The starting design is a nanobody (VHH) modelled against a PepSY domain-containing protein from a mine drainage metagenome. It lies across a strand of the target, gripping it with all three CDR loops and part of its framework. The structures and binding outcomes described here all come from computation, and none has been measured.

Target sequence: MRIRHIVIAISLVTLSTPLLARTFNCTNLDKAHWLPAGEMQNKLVQQGYQVISLNPDNTCYKAVLKTRNGQKFEGIYDPVEGHPLRRQSM

Starting nanobody: QVQLQESGGGLVQPGGSLRLSCAASGSIFTPDSMGWYRQVPGKERELVATIFIDREPYFADSARGRFTISRGNAKNTVYLQMNNLKPEDTAVYYCWSVLRGESRGRTWGQGTQVTVSS

Predicted complex (target, then binder):
Amino acid sequence: MRIRHIVIAISLVTLSTPLLARTFNCTNLDKAHWLPAGEMQNKLVQQGYQVISLNPDNTCYKAVLKTRNGQKFEGIYDPVEGHPLRRQSM
Amino acid sequence: QVQLQESGGGLVQPGGSLRLSCAASGSIFTPDSMGWYRQVPGKERELVATIFIDREPYFADSARGRFTISRGNAKNTVYLQMNNLKPEDTAVYYCWSVLRGESRGRTWGQGTQVTVSS
Repeated sequence: MRIRHIVIAISLVTLSTPLLARTFNCTNLDKAHWLPAGEMQNKLVQQGYQVISLNPDNTCYKAVLKTRNGQKFEGIYDPVEGHPLRRQSM
Repeated sequence: QVQLQESGGGLVQPGGSLRLSCAASGSIFTPDSMGWYRQVPGKERELVATIFIDREPYFADSARGRFTISRGNAKNTVYLQMNNLKPEDTAVYYCWSVLRGESRGRTWGQGTQVTVSS
């Protein structure tokens, strides 16, 4: 009589649980109230930035900008009023 | 859980100066950005200034050149130095803060009145 031992190998799969991408909330207003992306870009250019990218990101605009001195940074912008809420050097 | 406490508002004559202060308390999170809005009765609120964690300031056009913004050494306090005040600077000034890791958005103070009148 053969006894089969079933060894259940518990694989320790380290899933990096996303922090549910705790993206910063810039506004509770829906996208109908947002500055159009073209207007947002124009506003940034008028402030003296080179706009490398500008994309929606959850309830914000996320921009990668370059100053006149060549410094790059990422800015998180309120998309309704078009002003920066966070920035981080790149 | 974060509370913002404004101080330094009051009545001042045209051409005068005021320094507003705002302290964040009640959280273990370090504030990322801090800043000031103002609201004139009957008008939409407007940004005055922001200061980022790296101490880089941002000013609305109406404030640039007359106002300065700074952070305390602990980075949980923000100061708005307002010089050459004009009657049109009369408003309720609200402190705001963004907390690092916070998803709910900005935290707001209750406001402090600034009145510029002769």

Residues are numbered sequentially along each chain, not by an antibody scheme. The binder's Y37, L47 and Y58 gather around the target's H83, while its F52, W96 and V98 cover the adjoining stretch from P84 to R87. Salt bridges join binder D32 to target R86 and binder R106 to target D78. Each candidate is made from the best design so far, called the parent, and every change is in the binder.

Problem: R104, in CDR3, only grazes the target's N25. What is the expected binding outcome of R104F relative to the parent?

Solution: It is likely comparable, and the parent stays. The phenylalanine brushes the target's F24 and N25, probably too lightly to bury much of its ring. Elsewhere, binder Y58 replaces Y37 in hydrogen bonding to target H83.

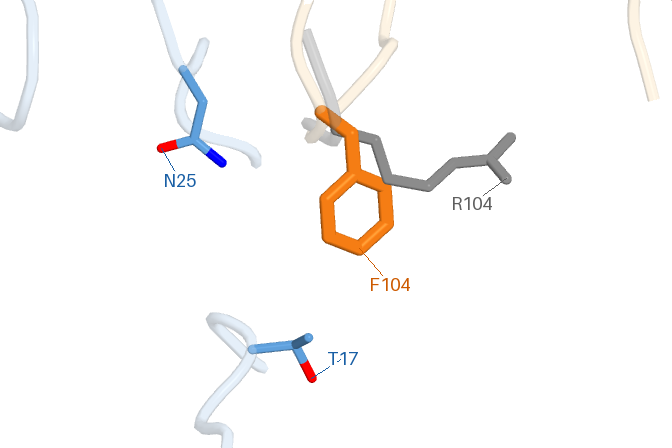
R104F near the target's T17 and N25, with the old side chain in gray, the new one in orange and target residues in blue. These views use one predicted model apiece and draw its polar contacts as dashes; the text follows the consensus of the predictions, so the two can differ.

Problem: S33, in CDR1, hydrogen bonds to the backbone of target L85. Does S33R weaken the interaction?

Solution: No, the predicted interaction is about as strong, and the parent stays. The binder does take a different pose, in which the arginine forms a salt bridge with target D78, hydrogen bonds to T27 and rests against V80. These contacts may compensate for leaving the original arrangement.

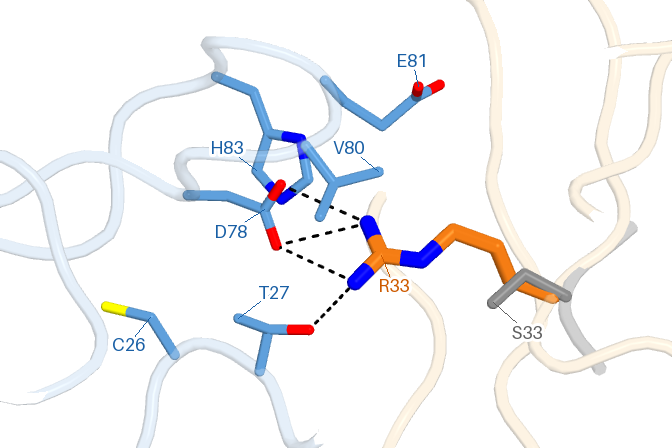
S33R with the old binder laid onto the new pose, among target residues including T27, D78 and V80.

Problem: What's the binding outcome of S33Q, which replaces that same serine and its bond to the target's L85 backbone?

Solution: A large predicted reduction, so the change is dropped. The model cannot place this candidate reliably. Glutamine may be too long for the serine's spot while lacking the charge that gave arginine an alternative.

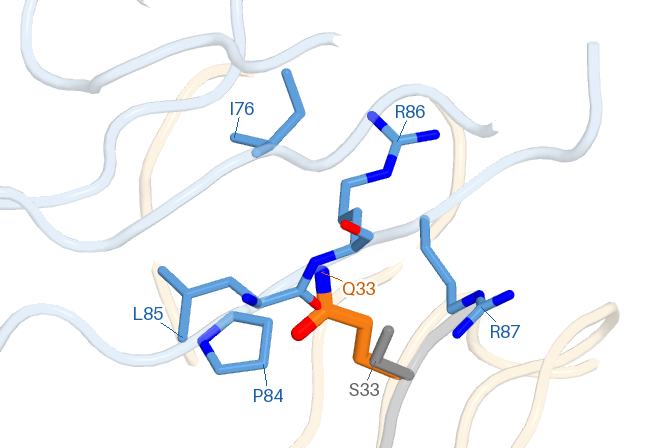
S33Q laid onto the earlier design's pose, near the target's I76 and P84 to R87.

Problem: In CDR3, R100 lightly touches target R86, while R106 pairs with target D78 and leans on L85. Does R100K/R106K reduce the binder's hold?

Solution: No, the modelled hold is about the same, and the parent stays. Both lysines make only faint contact, and the salt bridge to D78 disappears. With the positive charges preserved, that particular bridge seems dispensable.

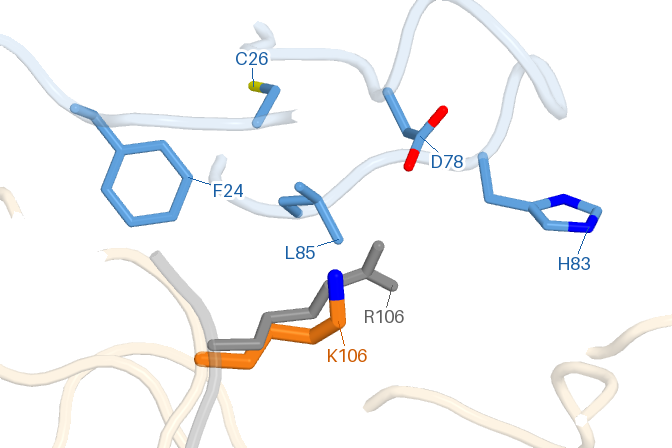
R106K beside target residues including C26, D78 and L85.

Problem: P57, in CDR2, has no lasting contact with the target. Where does P57T land relative to the parent?

Solution: Above it in predicted binding, and this candidate becomes the parent. The threonine makes no lasting contact either, but binder F52 and V98 now reach target L85, and the backbone of binder E102 hydrogen bonds to target R86. Removing proline's backbone constraint may let the binder settle more closely, though the contacts give no direct explanation.

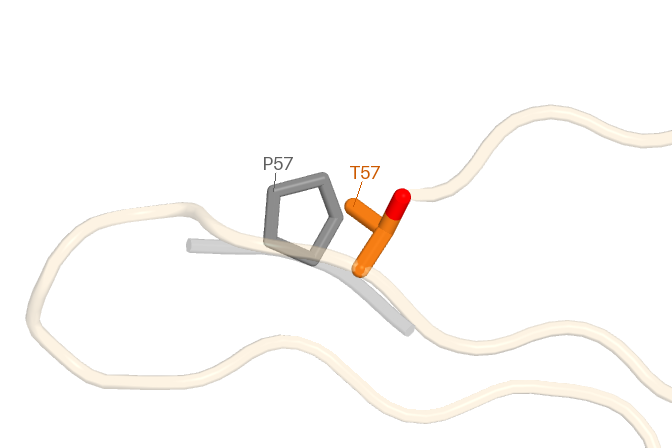
P57T, with no target residue close enough to be drawn.

Problem: In CDR3, G105 skims the target's F24 and N25. R106 bonds to the target's C26 backbone, pairs with D78 and lies against L85. How is G105S/R106F expected to compare with the parent?

Solution: Binding is likely much impaired, and both changes are dropped. The pose shifts, the serine sits clear of the target, and the phenylalanine meets target F24 in place of the arginine's partners. Losing the positive charge near D78 or the glycine's flexibility could be responsible, but the pair cannot be separated.

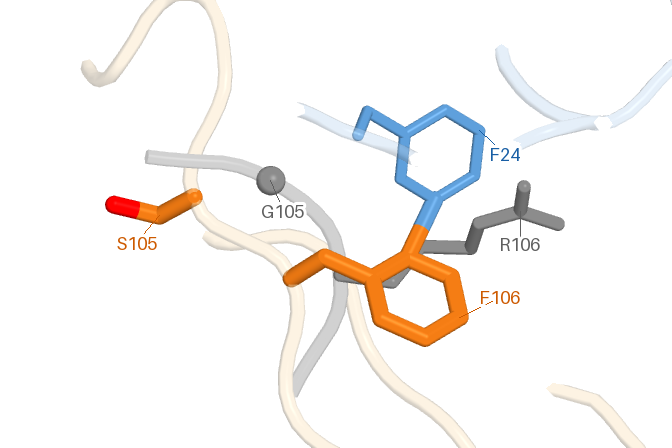
G105S/R106F near the target's F24, with the old binder laid onto the new pose.

Problem: S103, in CDR3, makes a backbone-to-backbone hydrogen bond with target N25. Does S103R weaken the interaction?

Solution: No, the computed interaction is essentially unaffected, and the parent stays. Arginine keeps the same bond, as is reasonable for a contact that does not use the side chain.

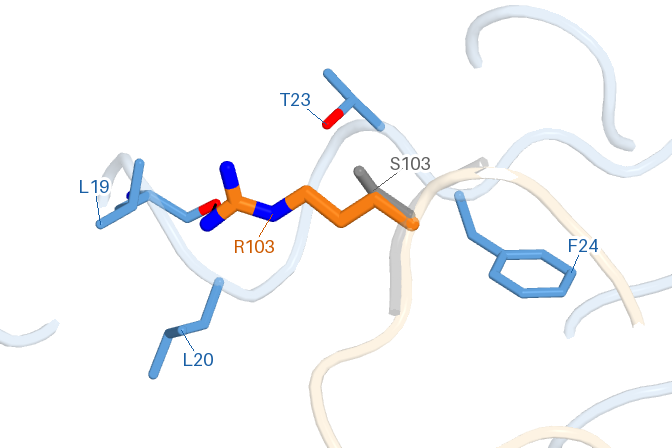
S103R near the target's L19, L20, T23 and F24.

Problem: E102, in CDR3, hydrogen bonds through its backbone to target R86. What's the binding outcome of E102D?

Solution: A predicted reduction, so glutamate stays. The aspartate only brushes target F24, the bond to R86 is gone, and binder V98 loses target L85. Since the charge is unchanged, the shorter side chain may act by altering the loop's shape.

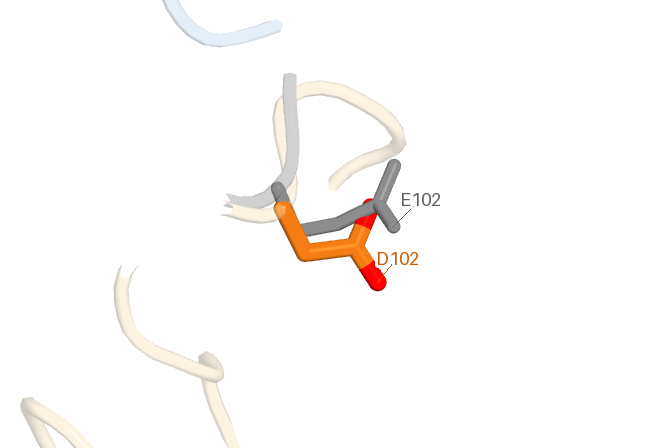
E102D, with no target residue near enough to be shown.

Problem: Y58, in CDR2, hydrogen bonds to target Q47 and covers H83 and P84. R104 bonds through its backbone to target N25. Does Y58K/R104T reduce the binder's hold?

Solution: Yes, the predicted hold is greatly reduced, and the parent stays. No dependable pose emerges. Lysine is a poor substitute for a flat ring against histidine and proline, and position 104 has already tolerated a replacement, so Y58K is the likelier cause, although it is not tested alone.

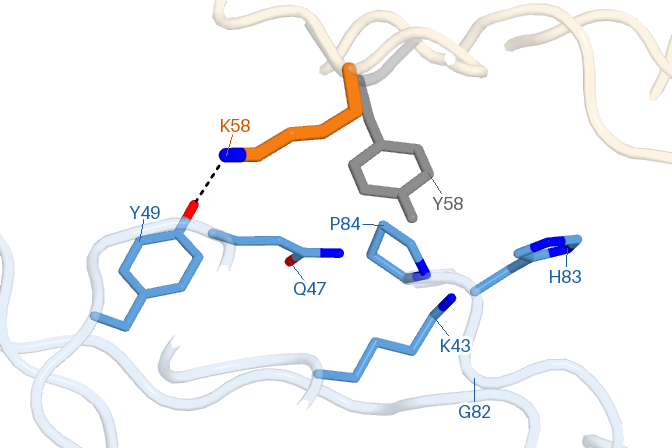
Y58K beside target residues including Q47, H83 and P84.

Problem: V98, in CDR3, touches the target's F24, L85 and R86, while R100 has no persistent partner in this parent. Where does V98L/R100F land?

Solution: Above the parent in predicted binding, and both changes are carried forward. Leucine sits against target F24 and L85, phenylalanine lightly meets R86, and binder D32 gains packing against R86, although E102 loses its bond there. More nonpolar surface, or one less positive charge near R86, could help, but neither change can be credited alone.

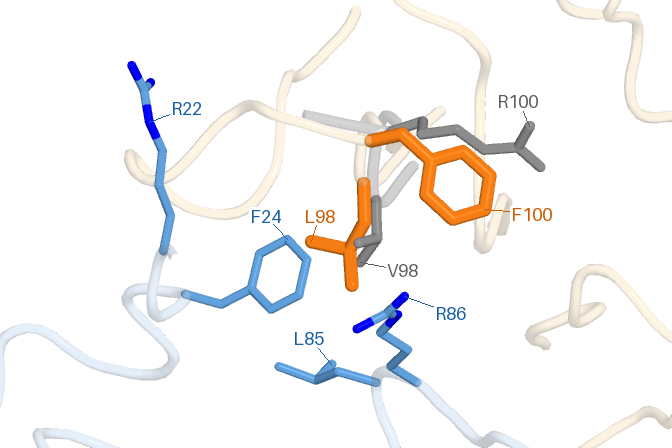
V98L/R100F with the target's R22, F24, L85 and R86.

Problem: F52, in CDR2, spans the target's P84, L85, R86 and R87. What is the expected outcome of F52V?

Solution: Binding is likely much impaired, so the change is dropped. Valine still touches P84 through R86 but misses R87, and the pose shifts. Binder D32 and R106 lose their packing against target R86 and L85, respectively. The cost may lie in this wider rearrangement more than in side-chain size itself.

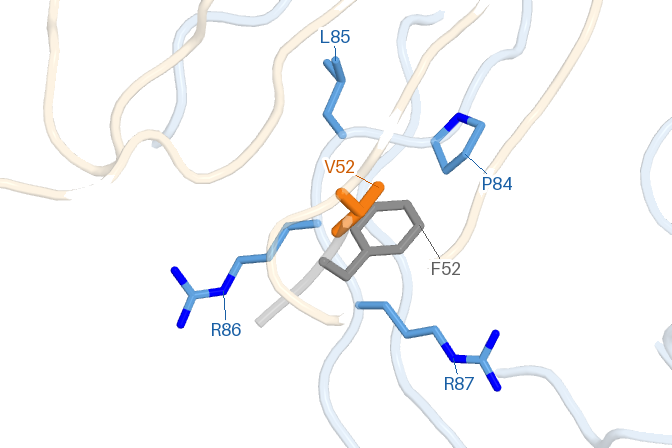
F52V against the target's P84, L85, R86 and R87.

Problem: L98 rests on the target's F24 and L85, and F100 grazes its R86. Does L98V/F100A weaken the interaction?

Solution: Yes, it is predicted to weaken it greatly, and the parent stays. Valine touches F24 and R86 but loses L85, alanine makes only slight contact, and binder D32 no longer packs against R86. Position 100 again lacks arginine, so removing that charge seems insufficient, and bulk at one or both positions probably matters.

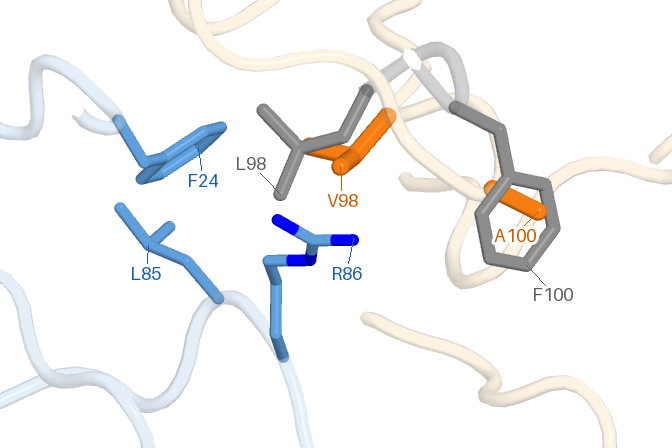
L98V/F100A with the target's F24, L85 and R86.

Problem: F100 and G105 lie at the fringes of target R86 and N25, respectively. What's the binding outcome of F100S/G105K?

Solution: A large predicted reduction, and neither change is kept. Serine has no stable contact, lysine just reaches N25, and binder Y37 loses its hydrogen bond to target E81. Such light contacts explain little. The ring or the glycine may help shape CDR3, but the paired changes leave this open.

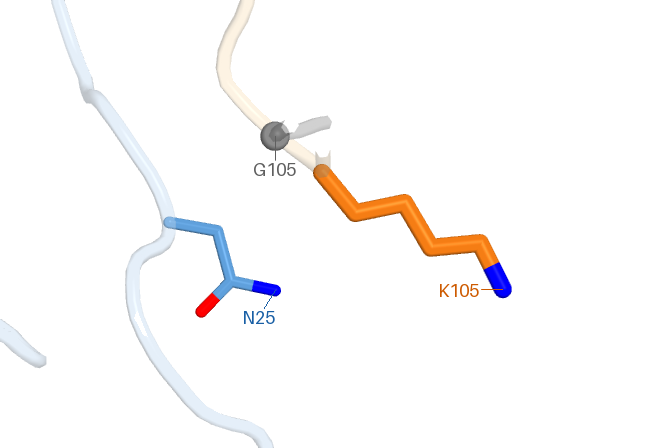
G105K near the target's N25, with the old binder laid onto the new pose.

Problem: L98 sits against the target's F24 and L85. Does L98W reduce the binder's hold?

Solution: No, the modelled hold becomes firmer, and this candidate is the new parent. Tryptophan contacts the target's F24, I76, L85 and R86 and hydrogen bonds to the N25 backbone. Binder F100 now rests on target F24, and binder G101 and E102 form backbone bonds with target T23. The broad indole ring appears to fill a largely nonpolar patch, while its NH offers a hydrogen bond that leucine cannot.

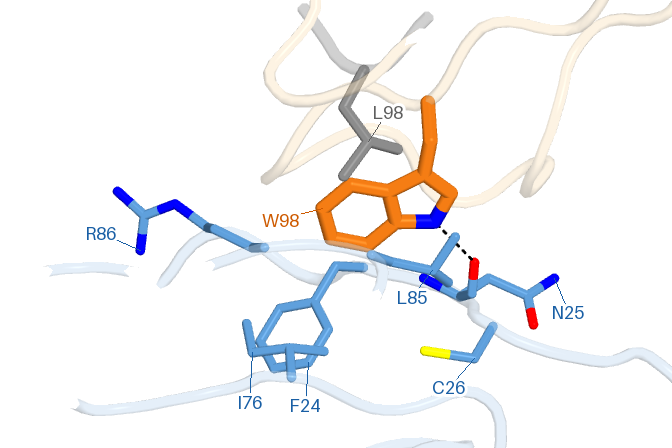
L98W among target residues including F24, N25, I76, L85 and R86.

Problem: In this parent, F52 still covers the target's P84 through R87. Where does F52T land?

Solution: On par in predicted binding, and the parent stays. Threonine touches only P84, but binder T50 gains a hydrogen bond and packing with target H83, and binder L47 reaches target E81. These gains, or the presence of W98, may explain why threonine is tolerated when the similarly sized valine was costly in the earlier parent.

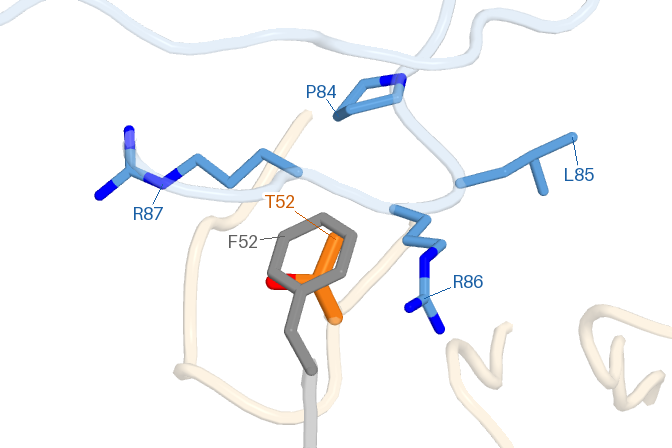
F52T beside the target's P84 to R87.

Problem: How is F52D, at that same position over the target's P84 through R87, expected to compare with the parent?

Solution: Binding is likely much impaired, and the change is dropped. Aspartate only skims L85 and R87 and forms no salt bridge with either nearby target arginine. It probably pays for shedding water from its charge, and it also gives up the P84 contact that threonine retained.

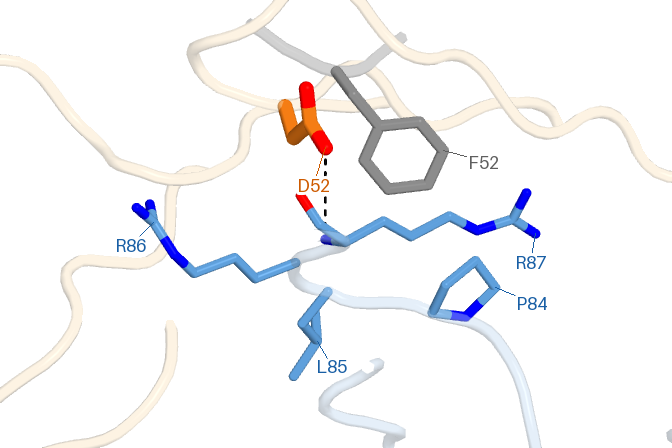
F52D beside the target's P84 to R87.

Problem: S33 still hydrogen bonds to the backbone of target L85. Does S33R weaken the interaction in the present parent?

Solution: Yes, the predicted weakening is large, so serine stays. This time the model finds no trustworthy pose. Arginine was tolerated earlier only with a different pose, which the changes made since may no longer allow.

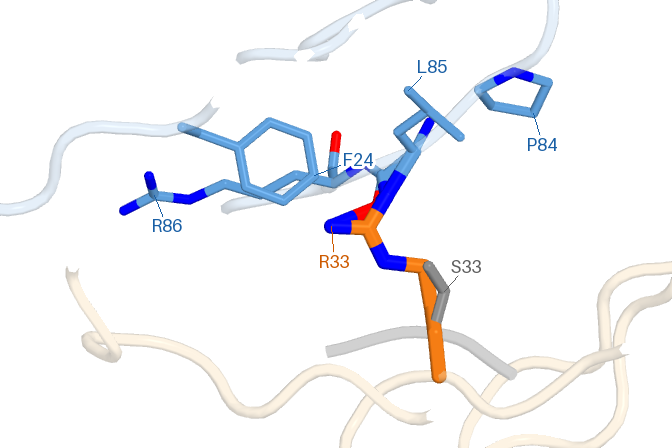
S33R near the target's F24, P84, L85 and R86.

Problem: F52 lies along the target's P84 through R87, and R104 brushes its N25. What's the binding outcome of F52L/R104S?

Solution: No meaningful predicted shift, and the parent stays. Leucine keeps P84, L85 and R87, serine remains at the edge of N25, and binder T50 and W96 gain contacts with target H83. Leucine seems able to do much of the ring's work in this setting.

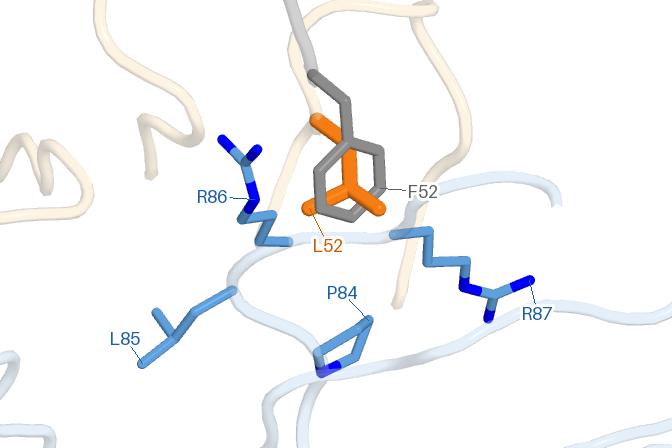
F52L against the target's P84 to R87.

Problem: G101, in CDR3, shares a backbone-to-backbone hydrogen bond with target T23. Does G101Q reduce the binder's hold?

Solution: No, the computed hold is about the same, and the parent stays. Glutamine gives up that bond and lies against target R22, apparently an even trade.

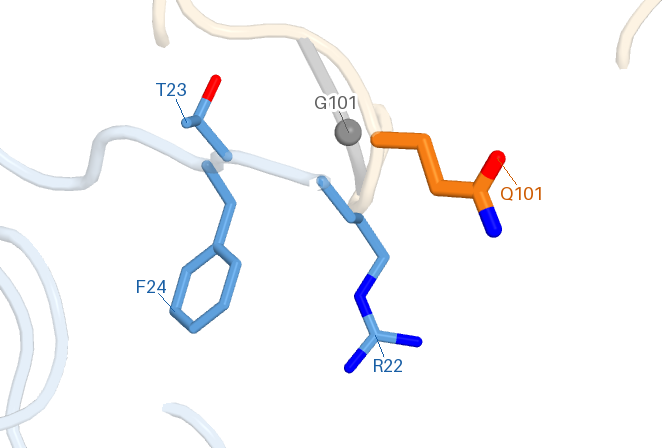
G101Q with the target's R22, T23 and F24.

The best design overall carries P57T/V98W/R100F relative to the start. Its predicted binding is far better, and its interface is modelled with confidence.

Final nanobody: QVQLQESGGGLVQPGGSLRLSCAASGSIFTPDSMGWYRQVPGKERELVATIFIDRETYFADSARGRFTISRGNAKNTVYLQMNNLKPEDTAVYYCWSWLFGESRGRTWGQGTQVTVSS

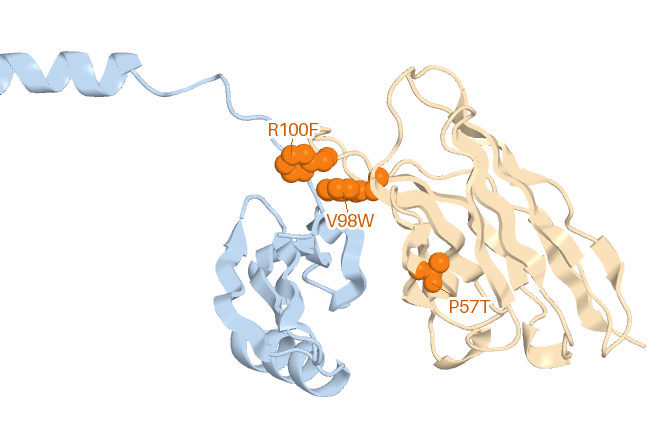
The whole final complex, with the target in pale blue, the binder in pale orange and the side chains that differ from the start as orange spheres.

The predictions favor a binder that covers the patch formed by the target's F24, I76, L85 and R86 with large, mostly nonpolar side chains. Tryptophan at binder position 98 has the clearest support, with phenylalanine at 100 beside it and the CDR3 backbone bonding to target T23 and N25. Along the target's strand, the favored design keeps a small serine at 33 for the L85 backbone, aspartate at 32 opposite R86, and tyrosines at 37 and 58 around H83. Threonine is preferred to proline at 57, apparently for an indirect reason.

Position 52 calls for an uncharged side chain over target P84. Phenylalanine is the safest choice, while threonine and leucine are tolerated alongside W98, and valine fares badly in the one parent where it is tried. Binder positions 101, 103 and 104 accept some variation, and a positive residue at 106 is a reasonable partner for target D78.

The predictions argue against long side chains at 33 and against aspartate at 52 or 102. With less certainty, because the changes come in pairs, they also discourage losing the ring at 58, putting a small residue at 100 or replacing the glycine at 105.